# Stepwise Redesign of a Minibinder Against a NUMOD4 Domain-Containing Protein

The target was a NUMOD4 domain-containing protein, and the binder was a 75-residue minibinder. Every structure here, and every gain, loss or null effect, was computed rather than measured.

Target sequence: MEVEEELPEWEAVEEPYKYGEYTLYTKEVTLRGGRKQRIYFFSKKKQENAKPCPLPSGYEVLVNEKTGLPFLKKK

Starting design: EEEFDFSQNPPVQIDGEPDNFTVTAADHDIDIEAEEEDGGIRYYIKLTDDKVIYYFDFYFKDGKLILQSYRRVPQ

Backbone model:
């Protein structure tokens, strides 16, 4: 049974999604009224205020051909 | 549609829907905060590298992400 406290085991269970040198990160922010908004980042630089994460269900990765940057798109 | 020209600097991909928001920036620390405003979501984005800090203020409502303000601060 896995622990929800985000201990080191999370890193051993699921691999963070990567696109070339980019790593996918996630963070939740709490809006006024208690509603939550989940935010995803791609970056080559380590993001200390977010957690590496696998690709979320229901999303696909697309690449902007002009810039070469990956981004998420909901299926 | 890309009304803001991100090809100049920094190369940034920003995309979002009400239940998720994606930022891609290769070489920056990425800080995002959000709050609800008038039925939409306002996103405050700060991109930082060792030379410049970029501040973006976006408003997302009715499926549209609109740049409200932009500021570049040399370091």
């Amino acid at each position: 049974m896995e622990v929800e406290e985000e201990l080191p085991e999370w890193e051993a269970v699921e691999e963070p999604y990567k696109y070339g040198e980019y790593t996918l990160y996630t963070k939740e922010v709490t809006l006024r009224g208690g509603r939550k908004q989940r935010i995803y980042f791609f970056s080559k630089k380590k993001q200390e205020n977010a957690k590496p994460c696998p690709l979320p269900s229901g999303y696909e990765v697309l690449v902007n051909e002009k810039t070469g940057l990956p981004f998420l798109k909901k299926k | 549609e890309e009304e803001f020209d991100f090809s100049q600097n920094p190369p940034v991909q920003i995309d979002g829907e009400p239940d998720n928001f994606t930022v891609t920036a290769a070489d920056h620390d990425i800080d995002i905060e959000a709050e609800e405003e008038d039925g939409g979501i306002r996103y405050y984005i700060k991109l930082t590298d060792d030379k410049v800090i970029y501040y973006f203020d976006f408003y997302f409502k009715d499926g549209k992400l609109i740049l409200q303000s932009y500021r570049r601060v040399p370091q």

## F to Y at position 21 with A to W at position 26

The first step paired two changes, F to Y at position 21 in strand 3 and A to W at position 26 in the loop that follows it. Together they were predicted to diminish binding greatly, and the starting design remained the running best. In that design, F21 met the target through a backbone-to-backbone hydrogen bond with Y40. A26 rested against the target's Y22 and K44, and its backbone bonded to S43 and K44. With both changes in place, the model no longer placed the binder dependably, so no new contacts could be read. W is far larger than A and may not have fitted beside Y22 and K44, but the pair was tested together and neither change can be blamed alone.

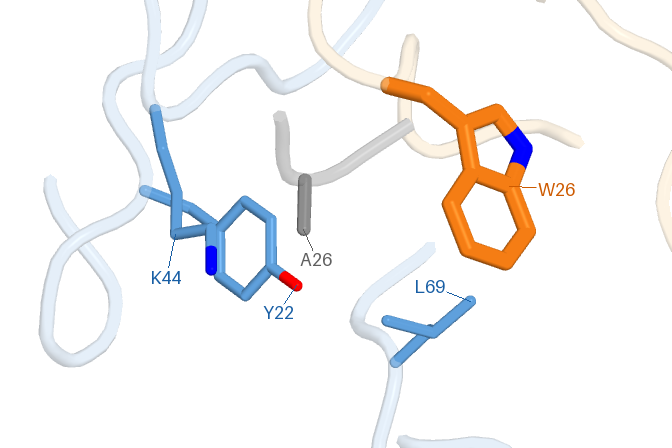
The change from A to W at position 26 of the binder, with the old side chain in gray, the new one in orange and the target's Y22, K44 and L69 in blue. Dashes in these pictures mark polar contacts in a single prediction; the text counts only contacts that most of the models share.

## E to Q at position 36

The next step changed E to Q at position 36, in strand 4 of the binder. Predicted binding was far weaker, and the change was not kept. E36 had formed a salt bridge with the target's R35 and had lain against L31. Q is close to E in size but carries no charge, so it could not have kept the salt bridge. That loss is the likeliest reason for the result, though the model again gave no trustworthy placement from which to confirm it.

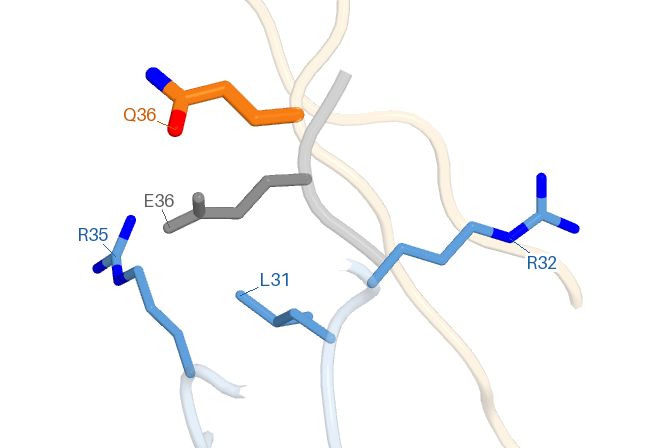
The change from E to Q at position 36 of the binder, shown with the target's L31, R32 and R35.

## D to H at position 15 with E to D at position 36

Two changes were made in this step: D to H at position 15, in strand 2, and E to D at position 36. The predicted effect was positive and plain in size, and both were carried into the running best. D15 had made only slight contact with the target's F71 and L72, whereas H15 settled against F71. D36 kept both the salt bridge with R35 and the contact with L31. Elsewhere, the binder's D19 gained a hydrogen bond to Y59 and its E35 a salt bridge with R32. An aromatic ring at position 15 probably suits F71 better than a charged acid does, but the step does not show how much each change contributed.

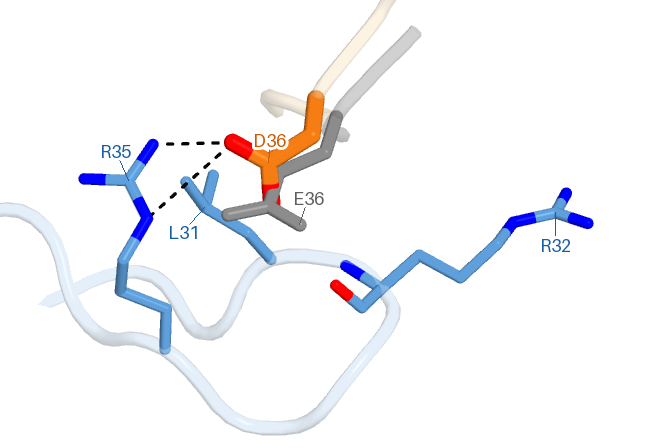
The change from E to D at position 36 of the binder, shown with the target's L31, R32 and R35.

## A to Y at position 26

Position 26 was then changed again, this time from A to Y and with no other change. Predicted binding was far weaker, and A26 stayed in the running best. Before the change, A26 touched the target's Y22 and K44 while its backbone bonded to S43, K44 and K45. Afterwards, the model offered no reliable arrangement of the two proteins. Since this change stood alone, it suggests that a bulky aromatic side chain is poorly accommodated here.

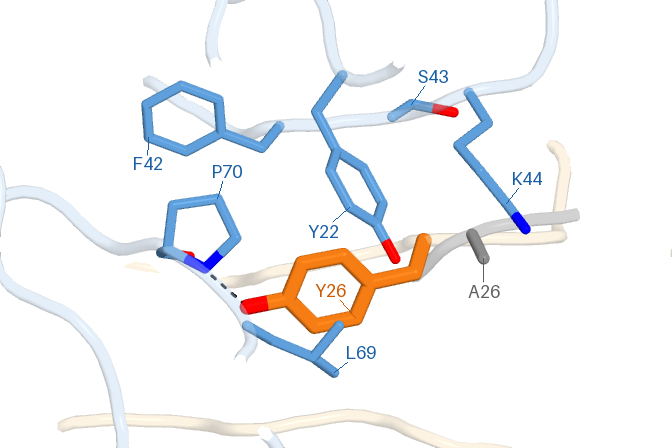
The change from A to Y at position 26 of the binder, shown with the target's Y22, F42, S43, K44, L69 and P70.

## A to S at position 34 with E to K at position 35

This step joined A to S at position 34 with E to K at position 35, neighbours in strand 4. The pair was predicted to diminish binding greatly, and neither change was kept. Position 34 made only light contact before and after, near the target's V29 and L31. At position 35 the difference was sharper: E35 had held a salt bridge with R32, while K35 merely grazed L31. The hydrogen bond from the binder's D19 to Y59 also disappeared. Placing a positive charge near the positively charged R32 is a probable cause, although the change at position 34 was not tested separately.

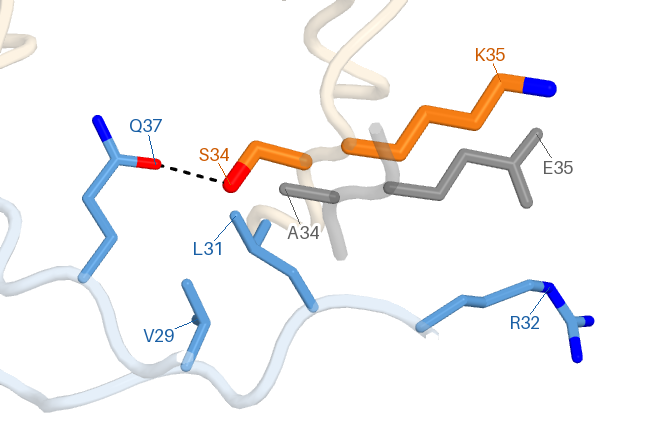
The changes from A to S at position 34 and E to K at position 35 of the binder, shown with the target's V29, L31, R32 and Q37.

## F to L at position 21

Here F became L at position 21, in the middle of the interface. Predicted binding was far stronger, and L21 entered the running best. F21 had lain against the target's I39, a contact that L21 did not keep, but the backbone pairing with Y40 survived. Other binder residues shifted their contacts: E3 gained a hydrogen bond to N64, Q13 gained one to T67 and T22 came to rest on F42. In exchange, Q13 left F71 and the backbone of I32 lost its bond to K27. The smaller side chain may have let neighbouring residues settle better, but the contacts at position 21 itself do not account for so large a gain.

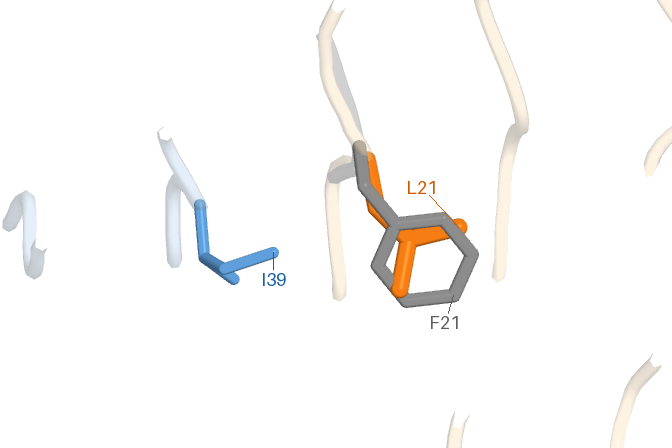
The change from F to L at position 21 of the binder, shown with the target's I39.

## E to F at position 3

The change from E to F at position 3, in strand 1, left predicted binding about the same, so E3 was retained. E3 had made a hydrogen bond to the target's N64. F3 lost that bond but lay against both N64 and F71, and the binder's Y43 gained a hydrogen bond to Q37. The new aromatic contact perhaps offset the lost polar one.

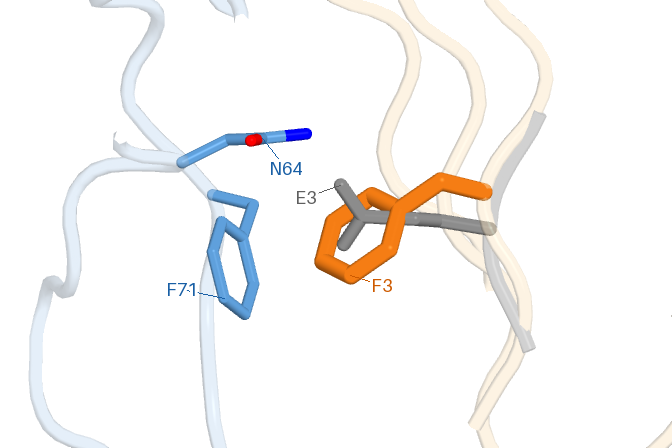
The change from E to F at position 3 of the binder, shown with the target's N64 and F71.

## Q to Y at position 13

With Q changed to Y at position 13, in strand 2, predicted binding became weaker, and the running best did not change. Q13 had made hydrogen bonds to the target's N64 and T67 while resting on N64 and L69. Y13 kept those two packing contacts and added F71, but made neither hydrogen bond. The binder's E3 also lost its bond to N64, and A34 its contact with L31, while E17 gained a bond to the backbone of K74. Extra aromatic surface apparently did not repay the lost polar contacts.

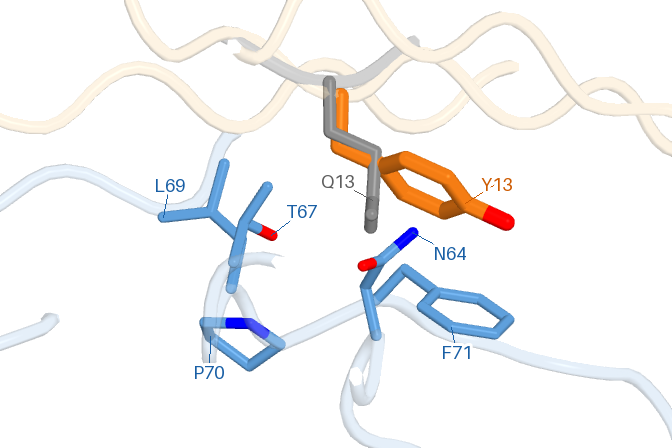
The change from Q to Y at position 13 of the binder, shown with the target's N64, T67, L69, P70 and F71.

## T to I at position 48

This step changed T to I at position 48, in strand 5, at the margin of the interface. It was predicted to weaken binding, and T48 was kept. Both T48 and I48 came only marginally near the target's K45. The one other difference was the loss of the hydrogen bond between the binder's D19 and Y59. These contacts do not convincingly explain the result.

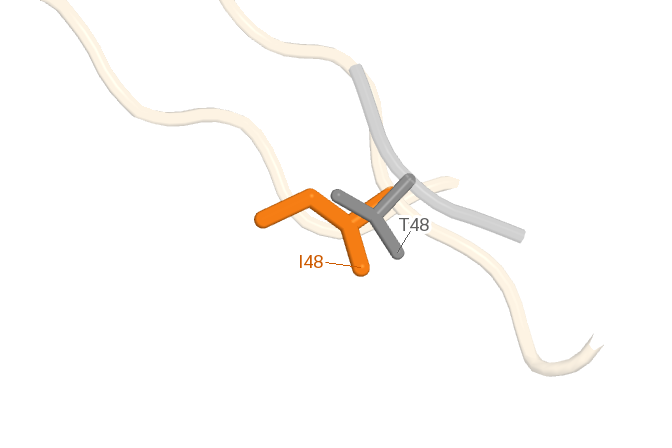
The change from T to I at position 48 of the binder, with no target residue close enough to be drawn.

## I to M at position 30

At position 30, in strand 4, I was changed to M. The predicted effect was strongly negative, and I30 remained. I30 had packed against the target's F41 and Q47, with its backbone bonded to Q47. M30 preserved the backbone bond and the contact with F41 but lost the packing on Q47. Three contacts made by other binder residues also went: D19 with Y59, N20 with Y40 and T22 with F42. The differently shaped M side chain may have fitted less well, though the local loss looks small beside the size of the drop.

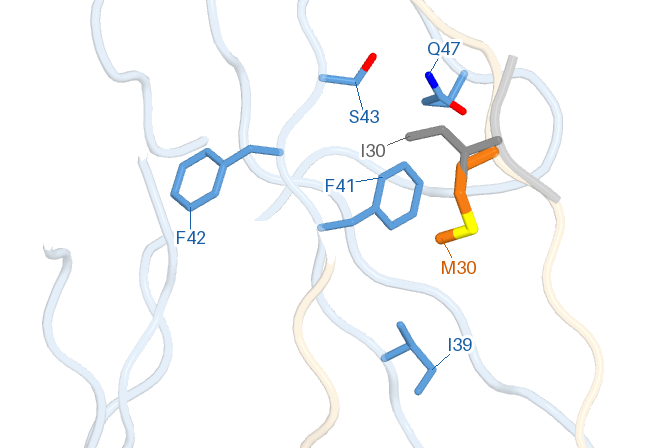
The change from I to M at position 30 of the binder, shown with the target's I39, F41, F42, S43 and Q47.

## T to L at position 24

T was next changed to L at position 24, in strand 3. Predicted binding was far weaker, and the change was dropped. T24 had rested among the target's Y22, F42, L69 and P70, and its side chain had bonded to the backbone of P70. L24 touched the same four residues, but without a polar group it could not make that bond. The binder's D29 also lost its packing on K45, and Y43 its packing on I39. The missing hydrogen bond is the most direct explanation.

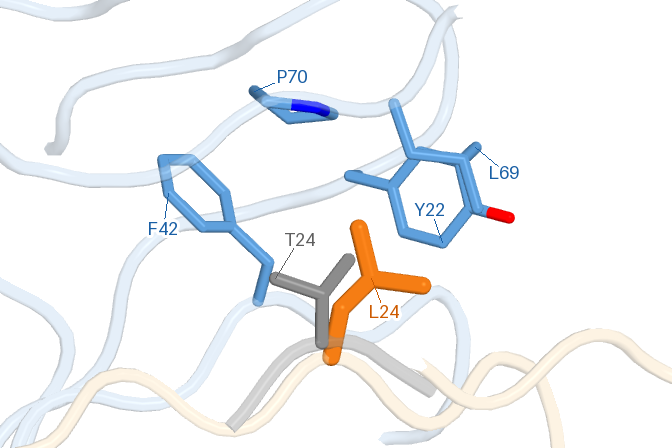
The change from T to L at position 24 of the binder, shown with the target's Y22, F42, L69 and P70.

## T to F at position 24

The same position was then changed from T to F. This too was predicted to diminish binding greatly, and T24 stayed. F24 again packed against Y22, F42, L69 and P70, and again lacked the hydrogen bond to the backbone of P70. A new salt bridge between the binder's D27 and the target's K44 did not rescue the design. As with L, a larger nonpolar side chain seems not to have made up for the lost polar contact.

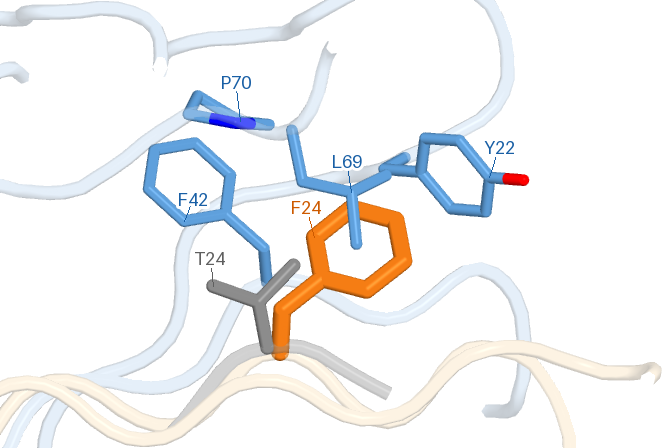
The change from T to F at position 24 of the binder, shown with the target's Y22, F42, L69 and P70.

## N to T at position 20

Changing N to T at position 20, where strand 3 begins, was predicted to boost binding by a plain margin, and T20 joined the running best. N20 had packed on the target's Y40 and Y59 and made a hydrogen bond to Y59. T20 kept the packing but bonded to the backbone of R38 instead. The binder's D19 lost its bond to Y59, and Y43 its contact with I39. A small side chain that is still polar evidently suited this spot, though the exchange of contacts does not clearly show why it was better.

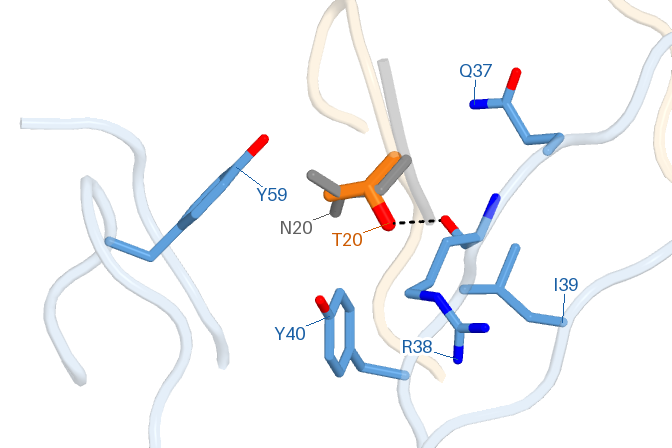
The change from N to T at position 20 of the binder, shown with the target's Q37, R38, I39, Y40 and Y59.

## H to F at position 28

For H to F at position 28, in the loop before strand 4, the predicted effect was neutral, and H28 was kept. The only listed contact, before and after, was a hydrogen bond from the binder's backbone to the target's Q47. Because the side chain took no evident part, exchanging it probably mattered little.

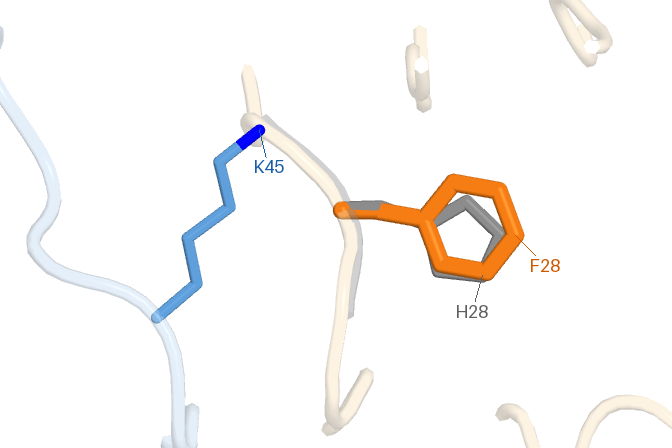
The change from H to F at position 28 of the binder, shown with the target's K45.

## A to P at position 26

Position 26 was revisited with a change from A to P. Predicted binding was essentially unchanged, and A26 was retained. P26 preserved the contacts with the target's Y22 and K44 and the backbone bonds to S43, K44 and K45, while the binder's V23 gained packing on F41. P is much smaller than W or Y, which may be why it was tolerated.

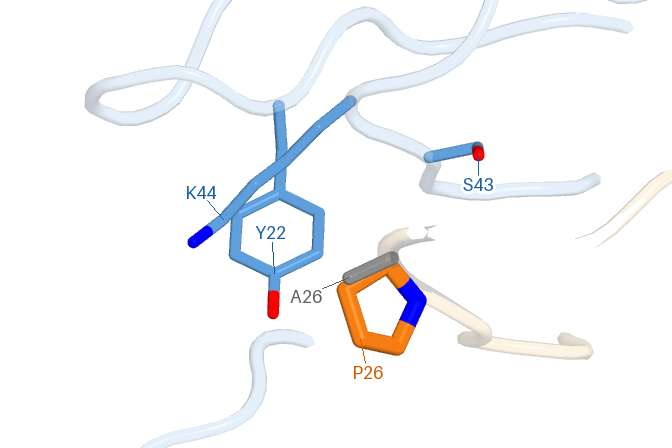
The change from A to P at position 26 of the binder, shown with the target's Y22, S43 and K44.

## I to V at position 32

In this step I gave way to V at position 32, in strand 4. It made no appreciable difference to predicted binding, and I32 was kept. Both side chains packed on the target's I39 and F41, and V32 added a backbone hydrogen bond to K27. The binder's Q13 gained contact with F71 but lost its bond to T67. The two side chains are similar in size and equally nonpolar, which fits the neutral result.

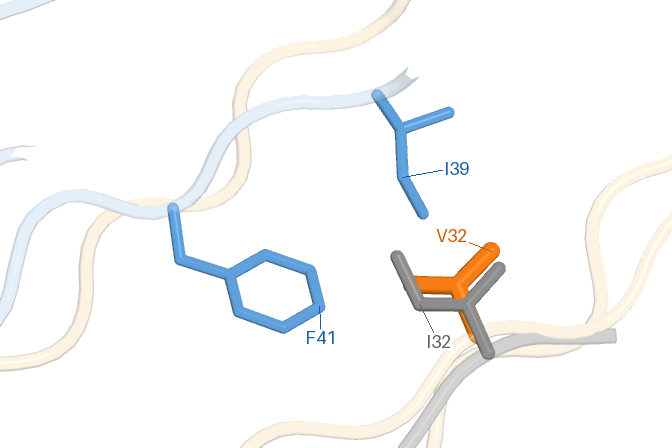
The change from I to V at position 32 of the binder, shown with the target's I39 and F41.

## The final design

The overall best was the running best left by the N to T change. It carried H15, T20, L21 and D36, and its predicted binding was far stronger than that of the starting design.

Final design: EEEFDFSQNPPVQIHGEPDTLTVTAADHDIDIEAEDEDGGIRYYIKLTDDKVIYYFDFYFKDGKLILQSYRRVPQ

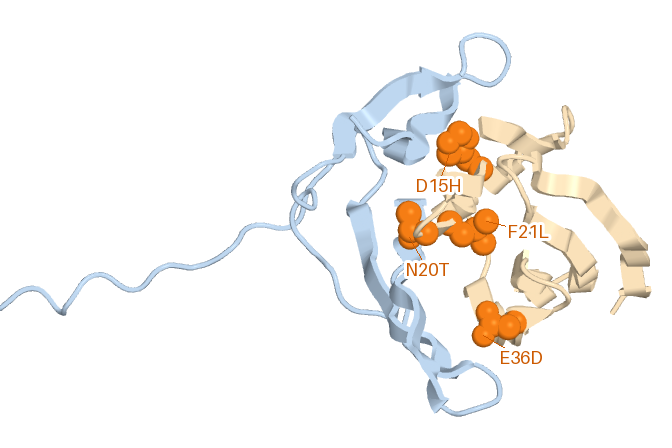
The whole final complex, with the target in pale blue, the binder in pale orange and the side chains that differ from the starting design as orange spheres.

## What this target wants from a binder

The predictions favored a binder whose strand 3 pairs, backbone to backbone, with the target's Y40 and F42. Along that strand they favored L over F at position 21 and T over N at position 20. At position 24 they favored T, which combines packing with a hydrogen bond to P70; L and F packed alike but lost the bond. Position 26 called for something compact: A and P were equivalent, Y alone was strongly unfavorable, and W failed in company with another change.

In strand 4, a nonpolar side chain was favored against F41. I was better than M at position 30, while I and V served equally at position 32. An acid at position 36 suited R35, and the uncharged Q did not. An acid at position 35 probably suits R32, though K was tried there only alongside a second change.

Toward N64, L69 and F71, Q at position 13 was preferred to Y, and H at position 15 may help through F71, a benefit not separated from that of D36. Positions 3 and 28 tolerated an aromatic replacement. T was favored over I at position 48 for reasons the contacts leave open. Overall, the predictions advise against positive charge near the target's arginines, bulk at position 26, and trading a hydrogen bond for nonpolar surface at positions 13 and 24.